# Side-chain replacements in a minibinder against a cytochrome c biogenesis protein

The target, a cytochrome c biogenesis protein from Oceanospirillaceae: MMKHWLFTLLLSVLVSTQASALEVGEALPQDLHQELFGDADVVYVVDFFAQWCVSCRIELPEINQLFNQLKDNSQVRFVGVDVDEDVAVAEAFQRSLGLEFPIVNDTQGRVIGAFAPLGMPALYYVVNGQIKGRRLGAIPHIDDVIRSDIQQLGVSL

The starting minibinder, 63 residues long: DDDERYTFFIFNRKNKTLTAIFVDDDGNVYIRRRRGDDDDDDDDMRKRLRFMKDFSEEFFRPR

Modelled complex:
Amino acid sequence: MMKHWLFTLLLSVLVSTQASALEVGEALPQDLHQELFGDADVVYVVDFFAQWCVSCRIELPEINQLFNQLKDNSQVRFVGVDVDEDVAVAEAFQRSLGLEFPIVNDTQGRVIGAFAPLGMPALYYVVNGQIKGRRLGAIPHIDDVIRSDIQQLGVSL
Amino acid sequence: DDDERYTFFIFNRKNKTLTAIFVDDDGNVYIRRRRGDDDDDDDDMRKRLRFMKDFSEEFFRPR
């Protein structure tokens, strides 16, 4: 019977299909979608940062100010992802900046590994478990940029 | 608002190169590059994070 060659080909194909970082239009893994980004028809602003990221330190106060301006808006949610491996470092950094939006301490890299950003700072827009946009690198006046981006995604400001 | 120190991390998809740039208070520019393997980019997220952290800590040391 030729079943052993067919199983070998199937295994090889399955192994070789694991390749890409998430791109705009792609879906998050279902577990991550349900755990962190579960509200339907809401724009999630997902910001990846770390204590060692100097440009993140400049952007985070602007993102925090925008969060406080928009926290009553039912169409948008903010999710910070702190990728420091040491939780004490992560929490001290967050306190030092007075960050008030929800933050996941991604000490094992599970969340950032699923997004696989091409650089830092990294910010994503997620709607219904799908990547709808991204911003990579240091961005002056990031609060104005996010405001414009979420309007393009249908948030009434 | 007037920040004199900057760190940038840019990944060039075409040549798979991660570039780290630091600009200090005096305006000196420091550049370091890491070339990724084509087959390992997604599996190398921890390596990219480690490179970015190590580069930042070389220039931003809290001692």
């Amino acid at each position: 019977m030729m079943k052993h060659w067919l199983f070998t080909l199937l295994l090889s194909v399955l192994v070789s299909t694991q390749a890409s970082a998430l791109e705009v239009g792609e879906a998050l893994p279902q577990d991550l979608h349900q755990e962190l980004f579960g509200d339907a028809d809401v724009v999630y602003v997902v910001d990846f940062f770390a204590q060692w990221c100097v440009s993140c330190r400049i952007e985070l106060p602007e993102i925090n100010q925008l969060f406080n301006q928009l926290k009553d808006n039912s169409q948008v949610r903010f999710v910070g992802v702190d990728v420091d491996e040491d939780v004490a470092v992560a929490e001290a950094f967050q306190r030092s900046l007075g960050l008030e939006f929800p933050i996941v301490n991604d000490t094992q890299g599970r969340v950032i590994g699923a997004f696989a950003p091409l650089g830092m700072p990294a910010l994503y827009y997620v709607v219904n478990g799908q990547i709808k946009g991204r911003r990579l690198g240091a961005i002056p006046h990031i609060d104005d940029v996010i405001r414009s981006d979420i309007q393009q995604l249908g948030v009434s400001l | 608002d007037d920040d004199e120190r900057y760190t940038f991390f840019i990944f060039n998809r075409k040549n798979k190169t991660l570039t780290a740039i630091f600009v200090d208070d005096d305006g000196n520019v420091y550049i370091r590059r890491r070339r990724g393997d084509d087959d390992d980019d997604d599996d190398d997220m921890r390596k990219r994070l480690r490179f970015m952290k190590d580069f930042s800590e070389e220039f931003f040391r809290p001692r």

The site was largely hydrophobic, built around target W52, V54 and the stretch from I112 to M120. The binder's first strand made backbone hydrogen bonds with target L118 and M120. Its helix laid M45, L49, M52 and K53 across the site, while binder R50 formed a salt bridge with target E85.

All structures and outcomes here are computed predictions, not assay results. Each step was built on the current lead, initially the starting design, and compared with it.

## Step 1: R5A+F8Y+K53A+F60V

These replacements yielded a looser predicted binder and were dropped. Binder K53 had rested on target W52, and F60 on target V54 and R57, while R5 and F8 only grazed the surface. The variant could not be placed reliably. Shortening the helix side chains may have cost packing, but no replacement was isolated.

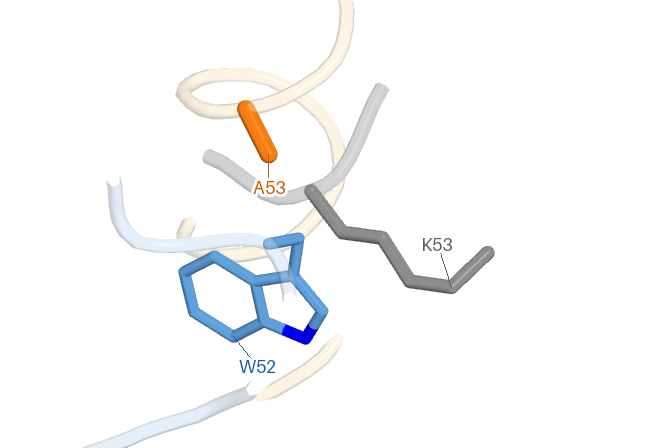
K53A beside target W52, with the old side chain gray, the new one orange and target residues blue. Only one of the repeated predictions is pictured each time, with dashes for its possible hydrogen bonds; the discussion ignores those that don't recur across predictions.

## Step 2: L49K+M52Q

Given L49K+M52Q, the variant was expected to fall short of the current lead. Binder L49 and M52 had both leaned on target W52, also reaching target I112 and M120 respectively. No dependable pose emerged, plausibly because polar groups are costly to bury in such a greasy patch.

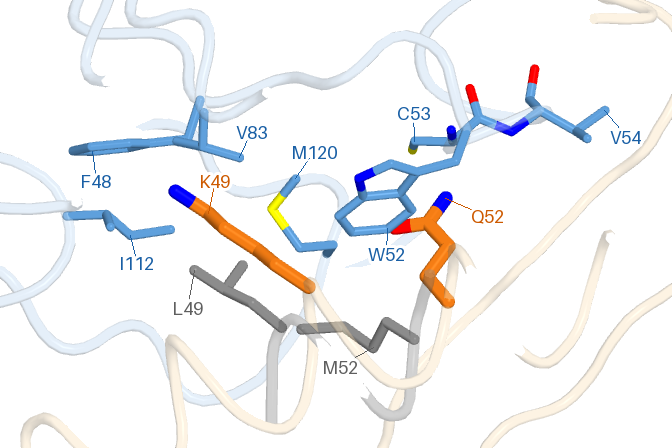
L49K+M52Q laid onto the earlier pose, near target W52, I112 and M120.

## Step 3: F8Q+I10F

The F8Q+I10F variant probably bound more strongly, by prediction, and became the current lead. On the first strand, F8 had skimmed target M120 and A138, whereas Q8 settled against target G137 and A138. I10 had brushed target L118, whereas the larger F10 reached target L14. Either closer fit could account for the gain.

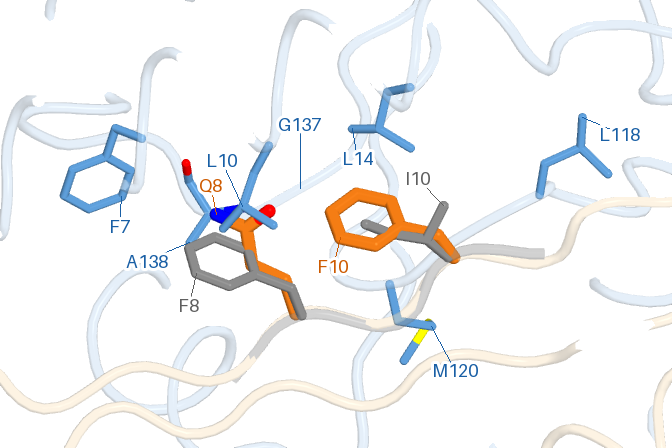
F8Q+I10F near target L14, L118, G137 and A138, with the old binder laid onto the new pose.

## Step 4: E4D+F10Y

The prediction for E4D+F10Y was a neutral change, and it was not kept. Binder position 4 stayed free with either acid. Y10 gave up target L14 and only grazed target L118 and G119. Elsewhere, M45 gained target G113 and R48 lost its hydrogen bond to the backbone of target P117, so the changes may have balanced.

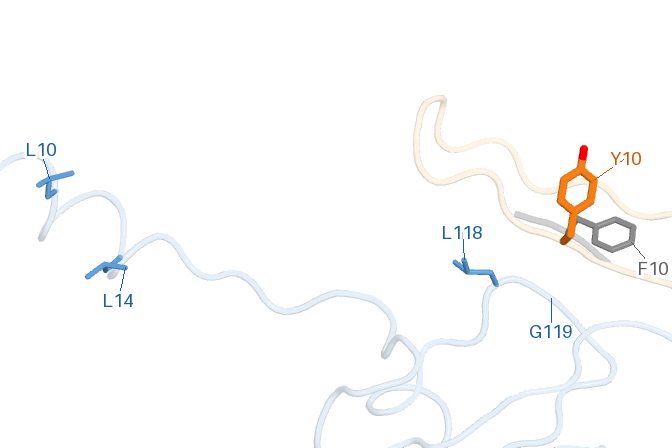
F10Y with target L10, L14, L118 and G119.

## Step 5: M45A+R48Y+F60Y

Applied to the helix, this set gave a looser binder in the model. M45 had covered target I112, A116 and P117, R48 had bonded to target P117, and F60 had met target V54. Alanine cannot fill a methionine's space, but with three replacements and no trustworthy pose, the cause remained open.

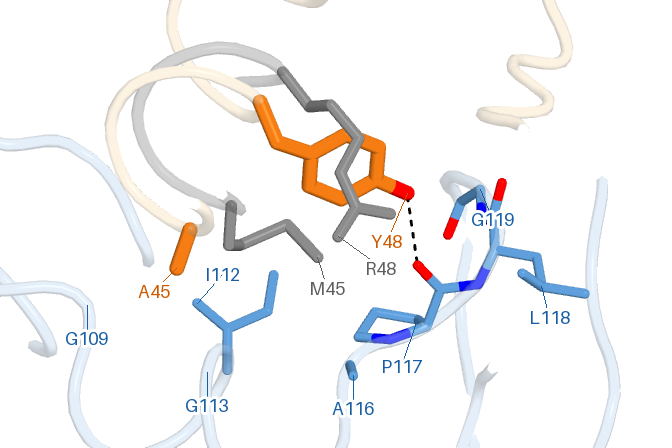
M45A+R48Y near target I112, A116, P117 and L118.

## Step 6: L49Q

With L49Q, the variant was expected to bind less well than the current lead. Binder L49 had nestled among target W52, V83 and I112, and the variant found no convincing placement. As a lone replacement, it pointed directly to a need for nonpolar packing here.

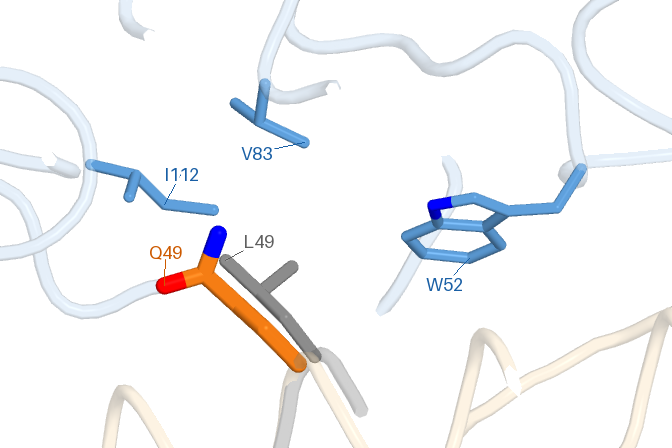
L49Q among target W52, V83 and I112.

## Step 7: D2Y+R5I+V29W

This variant was predicted to bind less strongly. Binder positions 2, in a loop, and 29, on the third strand, made no lasting contact before or after, and position 5 stayed marginal. Yet the binder shifted, losing the packing of T7 against target V54 and F11 against target L118, which suggested an indirect cost.

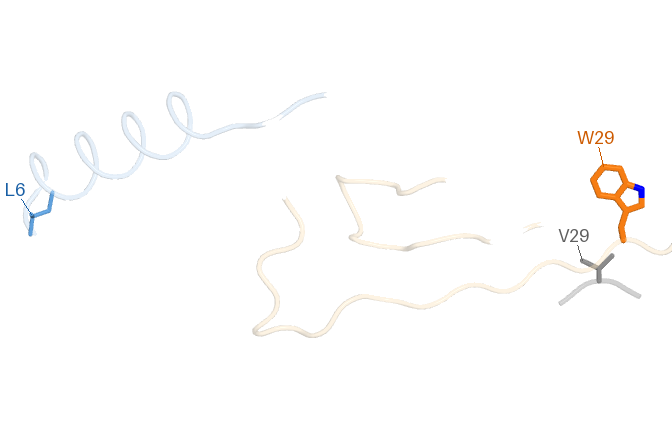
V29W with target L6.

## Step 8: T7Q+F11L+R48K+K53E

The computed result was a large setback, with no credible pose. Binder T7 had held target V54 and S55, F11 target L118, R48 target P117, and K53 target W52. Disturbing strand and helix together, including a charge reversal, may have removed too much support.

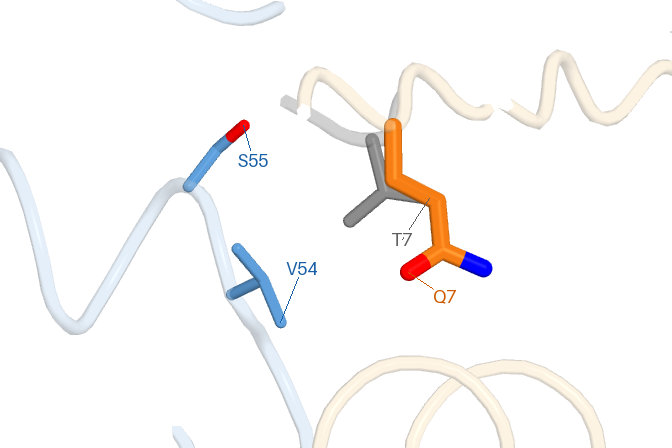
T7Q laid onto the earlier pose, beside target V54 and S55.

## Step 9: D2N+Y6F+N12L+R48F

These replacements produced a looser modelled binder. L12 and F48 both found hydrophobic contact with target L118, although phenylalanine could not supply R48's hydrogen bond. Binder position 6 lost its light touch on target S55, and position 2 stayed free. The pose moved: F9 took over target V54 and S55 from T7, and Q8 left target G137. The new packing apparently did not repay the rearrangement.

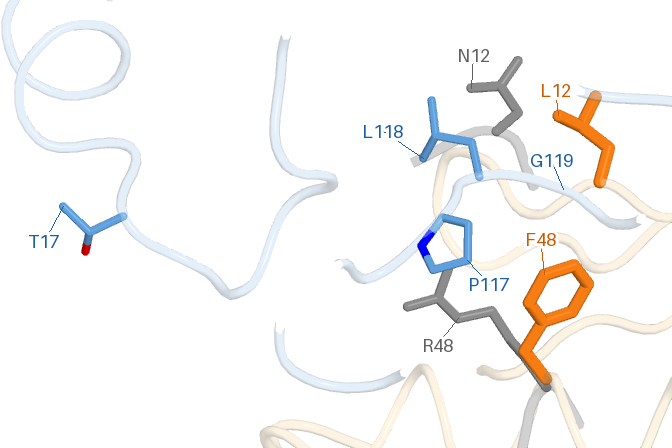
N12L+R48F with target T17, P117, L118 and G119.

## Step 10: Q8E+L49F+K53Y+F60Y

Given this set, the variant was expected to fall far short of the current lead, and its placement was uncertain. Q8E put a charge where glutamine had met target G137 and A138, while the helix took on bulkier groups facing target W52 and V54. Buried charge and crowding were both plausible causes.

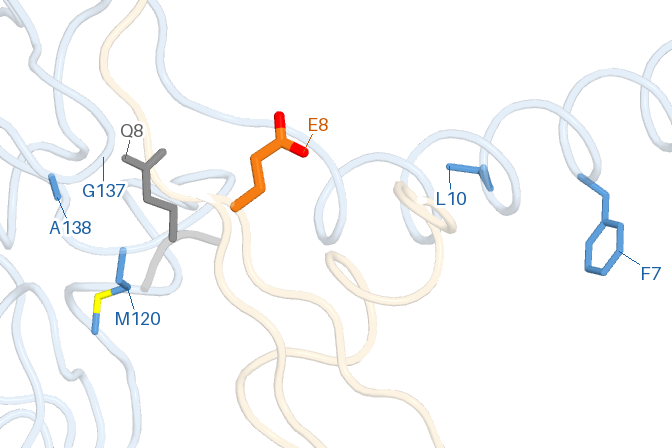
Q8E near target M120, G137 and A138.

## Step 11: R13P

The R13P variant probably bound more strongly, according to the model, and was carried forward. Both arginine and proline lay against target L118 from the loop after the first strand, and binder R48 lost its bond to target P117. The contacts did not explain the gain, though proline may have stiffened the loop.

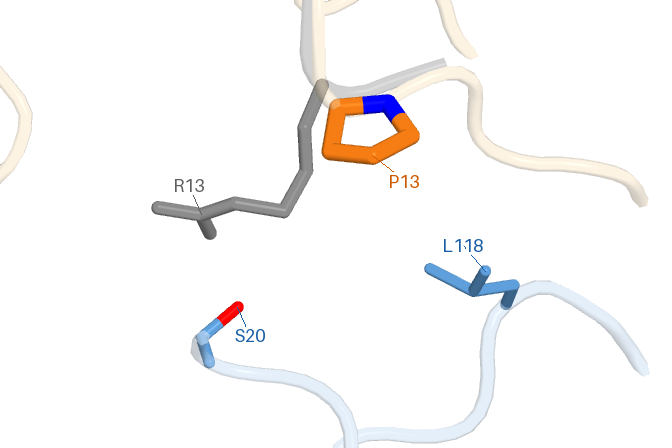
R13P with target S20 and L118.

## Step 12: T7S

T7S came out as a predicted improvement and was kept. Binder T7 had pressed against target V54, whereas serine hydrogen-bonded to that residue's backbone and retained the bond to target S55. Removing the methyl group perhaps let the hydroxyl turn toward its new partner.

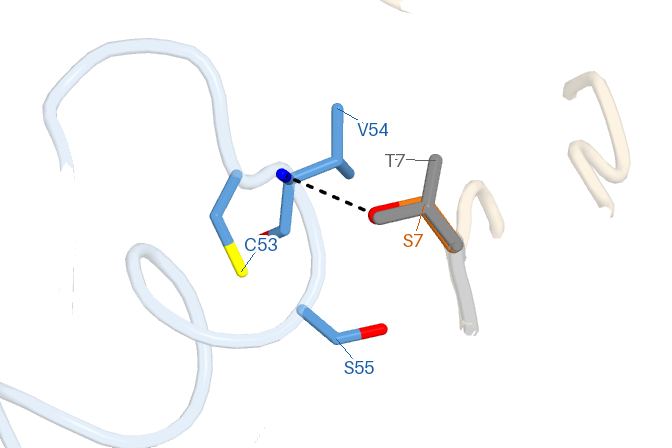
T7S beside target C53, V54 and S55.

## Step 13: E4I+F11Y+F55M

This combination yielded a tighter predicted binder and became the current lead. Binder E4 had been free, but I4 reached target V54. Y11 preserved F11's packing and backbone bond with target L118, and binder position 55 stayed off the target. The new hydrophobic contact was an attractive explanation, though it was never tested alone.

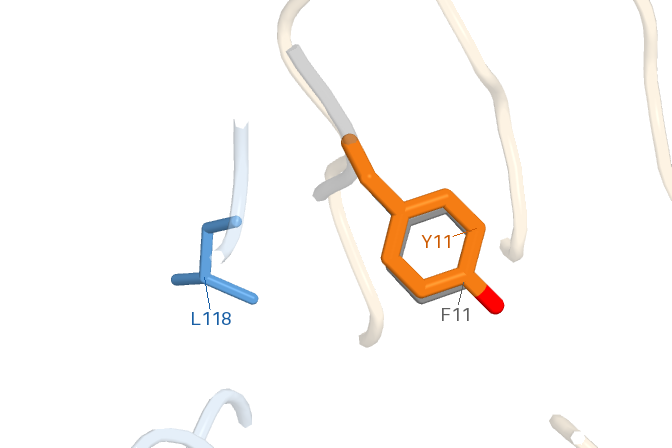
F11Y beside target L118, with the old binder laid onto the new pose.

## Step 14: K14T

Given K14T, the variant was expected to equal the current lead, so lysine stayed. Neither side chain at this binder loop position engaged the target consistently, which presumably made the charge dispensable.

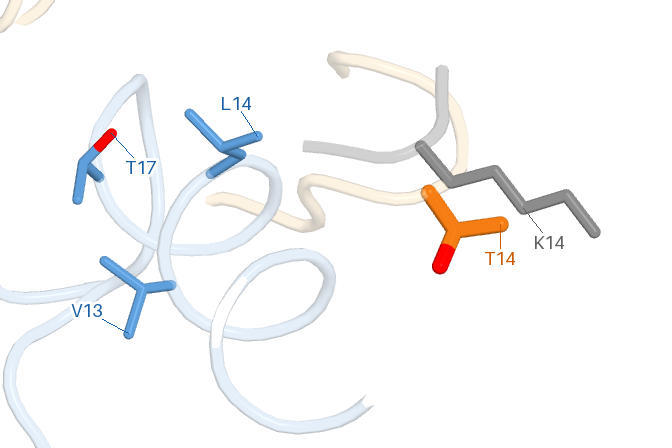
K14T with target V13, L14 and T17.

## Step 15: Y6Q+G36V+S56T+F60I

This variant was predicted to bind more strongly, and all four replacements were adopted. Q6 kept Y6's contact with target A138, and binder loop position 36 remained free. The helix loosened its hold: T56 lost S56's bond to the backbone of target W52, and I60 merely brushed target V54, where F60 had covered both. Meanwhile, binder S7, Q8 and F10 gained packing against target V54, A138 and G137 respectively, so better seating of the strand may have outweighed those losses.

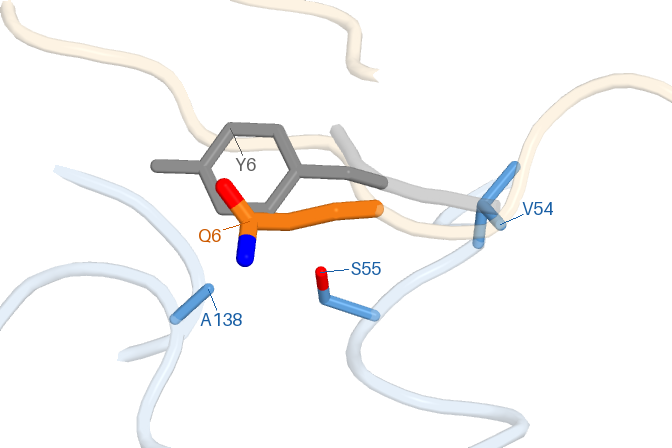
Y6Q with target V54, S55 and A138.

## Step 16: K47R+D54E

The computed verdict was a neutral change, and the pair was left behind. Both replacements conserved charge at helix positions away from the interface. Binder R48 regained its bond to target P117 without evident benefit.

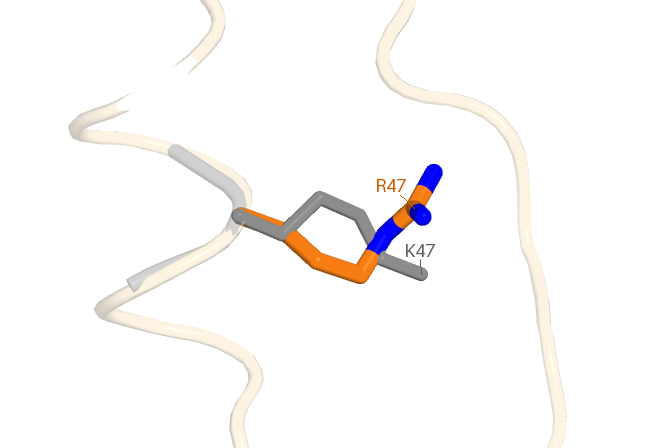
K47R, with no target residue close enough to draw.

## Step 17: Q6M+D43I+M45W+K53Q

Together these gave a looser predicted binder. Binder M6, W45 and Q53 kept their predecessors' partners, and loop position 43 had none either way, so the contacts left the loss unexplained. Rigid tryptophan might have suited the surface from target I112 to P117 less well than flexible methionine.

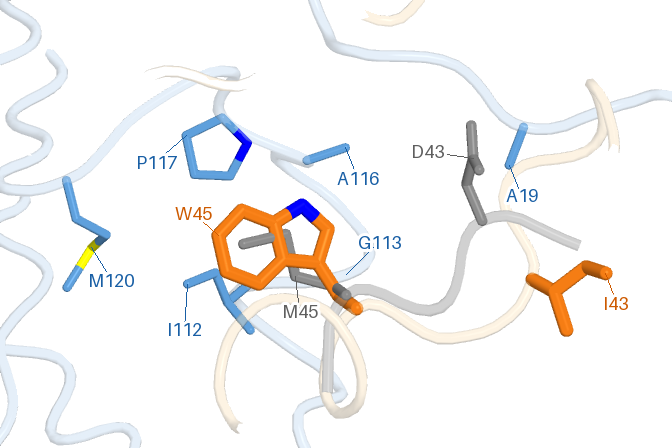
D43I+M45W near target I112, G113, A116 and P117.

## Step 18: R5V

With R5V, the variant was expected to match the current lead, which stood. Arginine and valine alike only skimmed target V54 and I58, suggesting that this strand position contributed little.

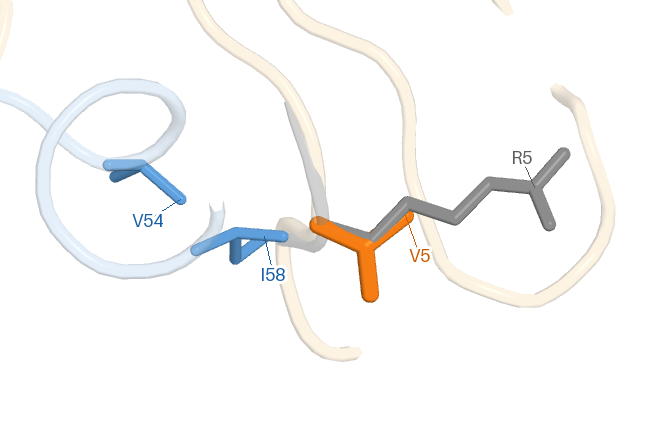
R5V beside target V54 and I58.

## Step 19: D2S+R5V+K14E

In the model, this variant probably bound as strongly as the current lead, and it was not adopted. Binder positions 2 and 14 remained uninvolved and position 5 stayed peripheral, consistent with their tolerance of altered charge.

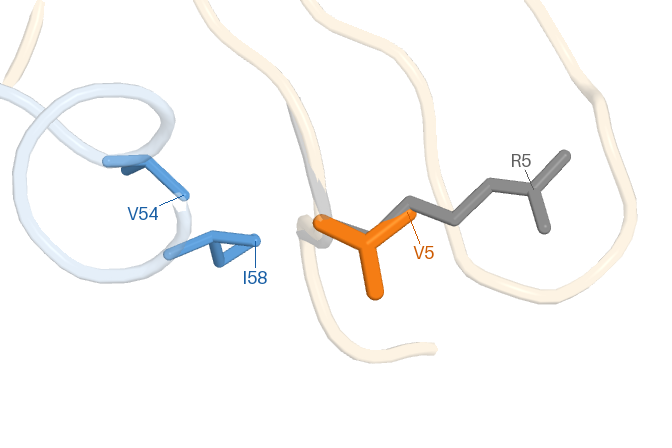
The R5V replacement with target V54 and I58.

## The final design

The best design came from step 15: DDDIRQSQFFYNPKNKTLTAIFVDDDGNVYIRRRRVDDDDDDDDMRKRLRFMKDMTEEFIRPR

It carried E4I+Y6Q+T7S+F8Q+I10F+F11Y+R13P+G36V+F55M+S56T+F60I. Its predicted binding was far better than the starting design's, and its interface was modelled with confidence.

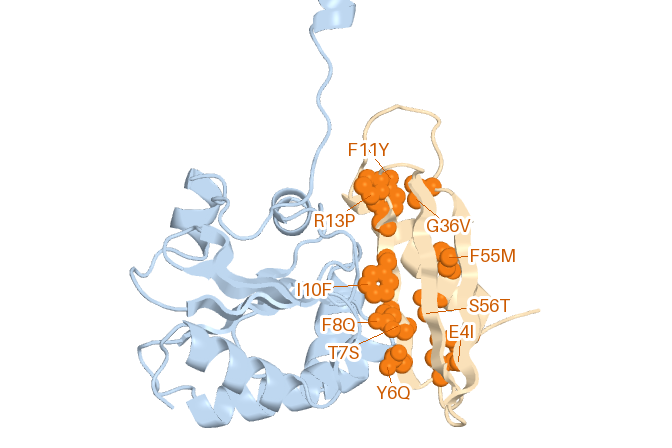
The final complex, with the target pale blue, the binder pale orange and side chains that differ from the start as orange spheres.

## What this target wants from a binder

The predictions favored a closely seated first strand, with aromatic binder residues 9 and 11 pairing backbone to backbone with target M120 and L118. Serine at binder position 7, bonding to target V54 and S55, and proline at 13, against target L118, each helped alone. Isoleucine at 4 by target V54, and glutamines at 6 and 8 with phenylalanine at 10 along target G137 and A138, were supported only in combinations.

On the helix, they favored keeping nonpolar M45, L49 and M52 over target W52, I112 and their neighbors, with the clearest evidence for L49. Binder R46, R50 and K53 bordered this patch, meeting target Q108, E85 and W52 respectively.

The predictions argued against polar residues at binder position 49. Every set that replaced binder M45, R48, M52 or K53 also fared worse, although none isolated the cause. Added hydrophobic bulk did not pay when the strand's existing contacts were displaced, and replacements confined to peripheral binder positions 2, 5, 14, 47 and 54 made little difference.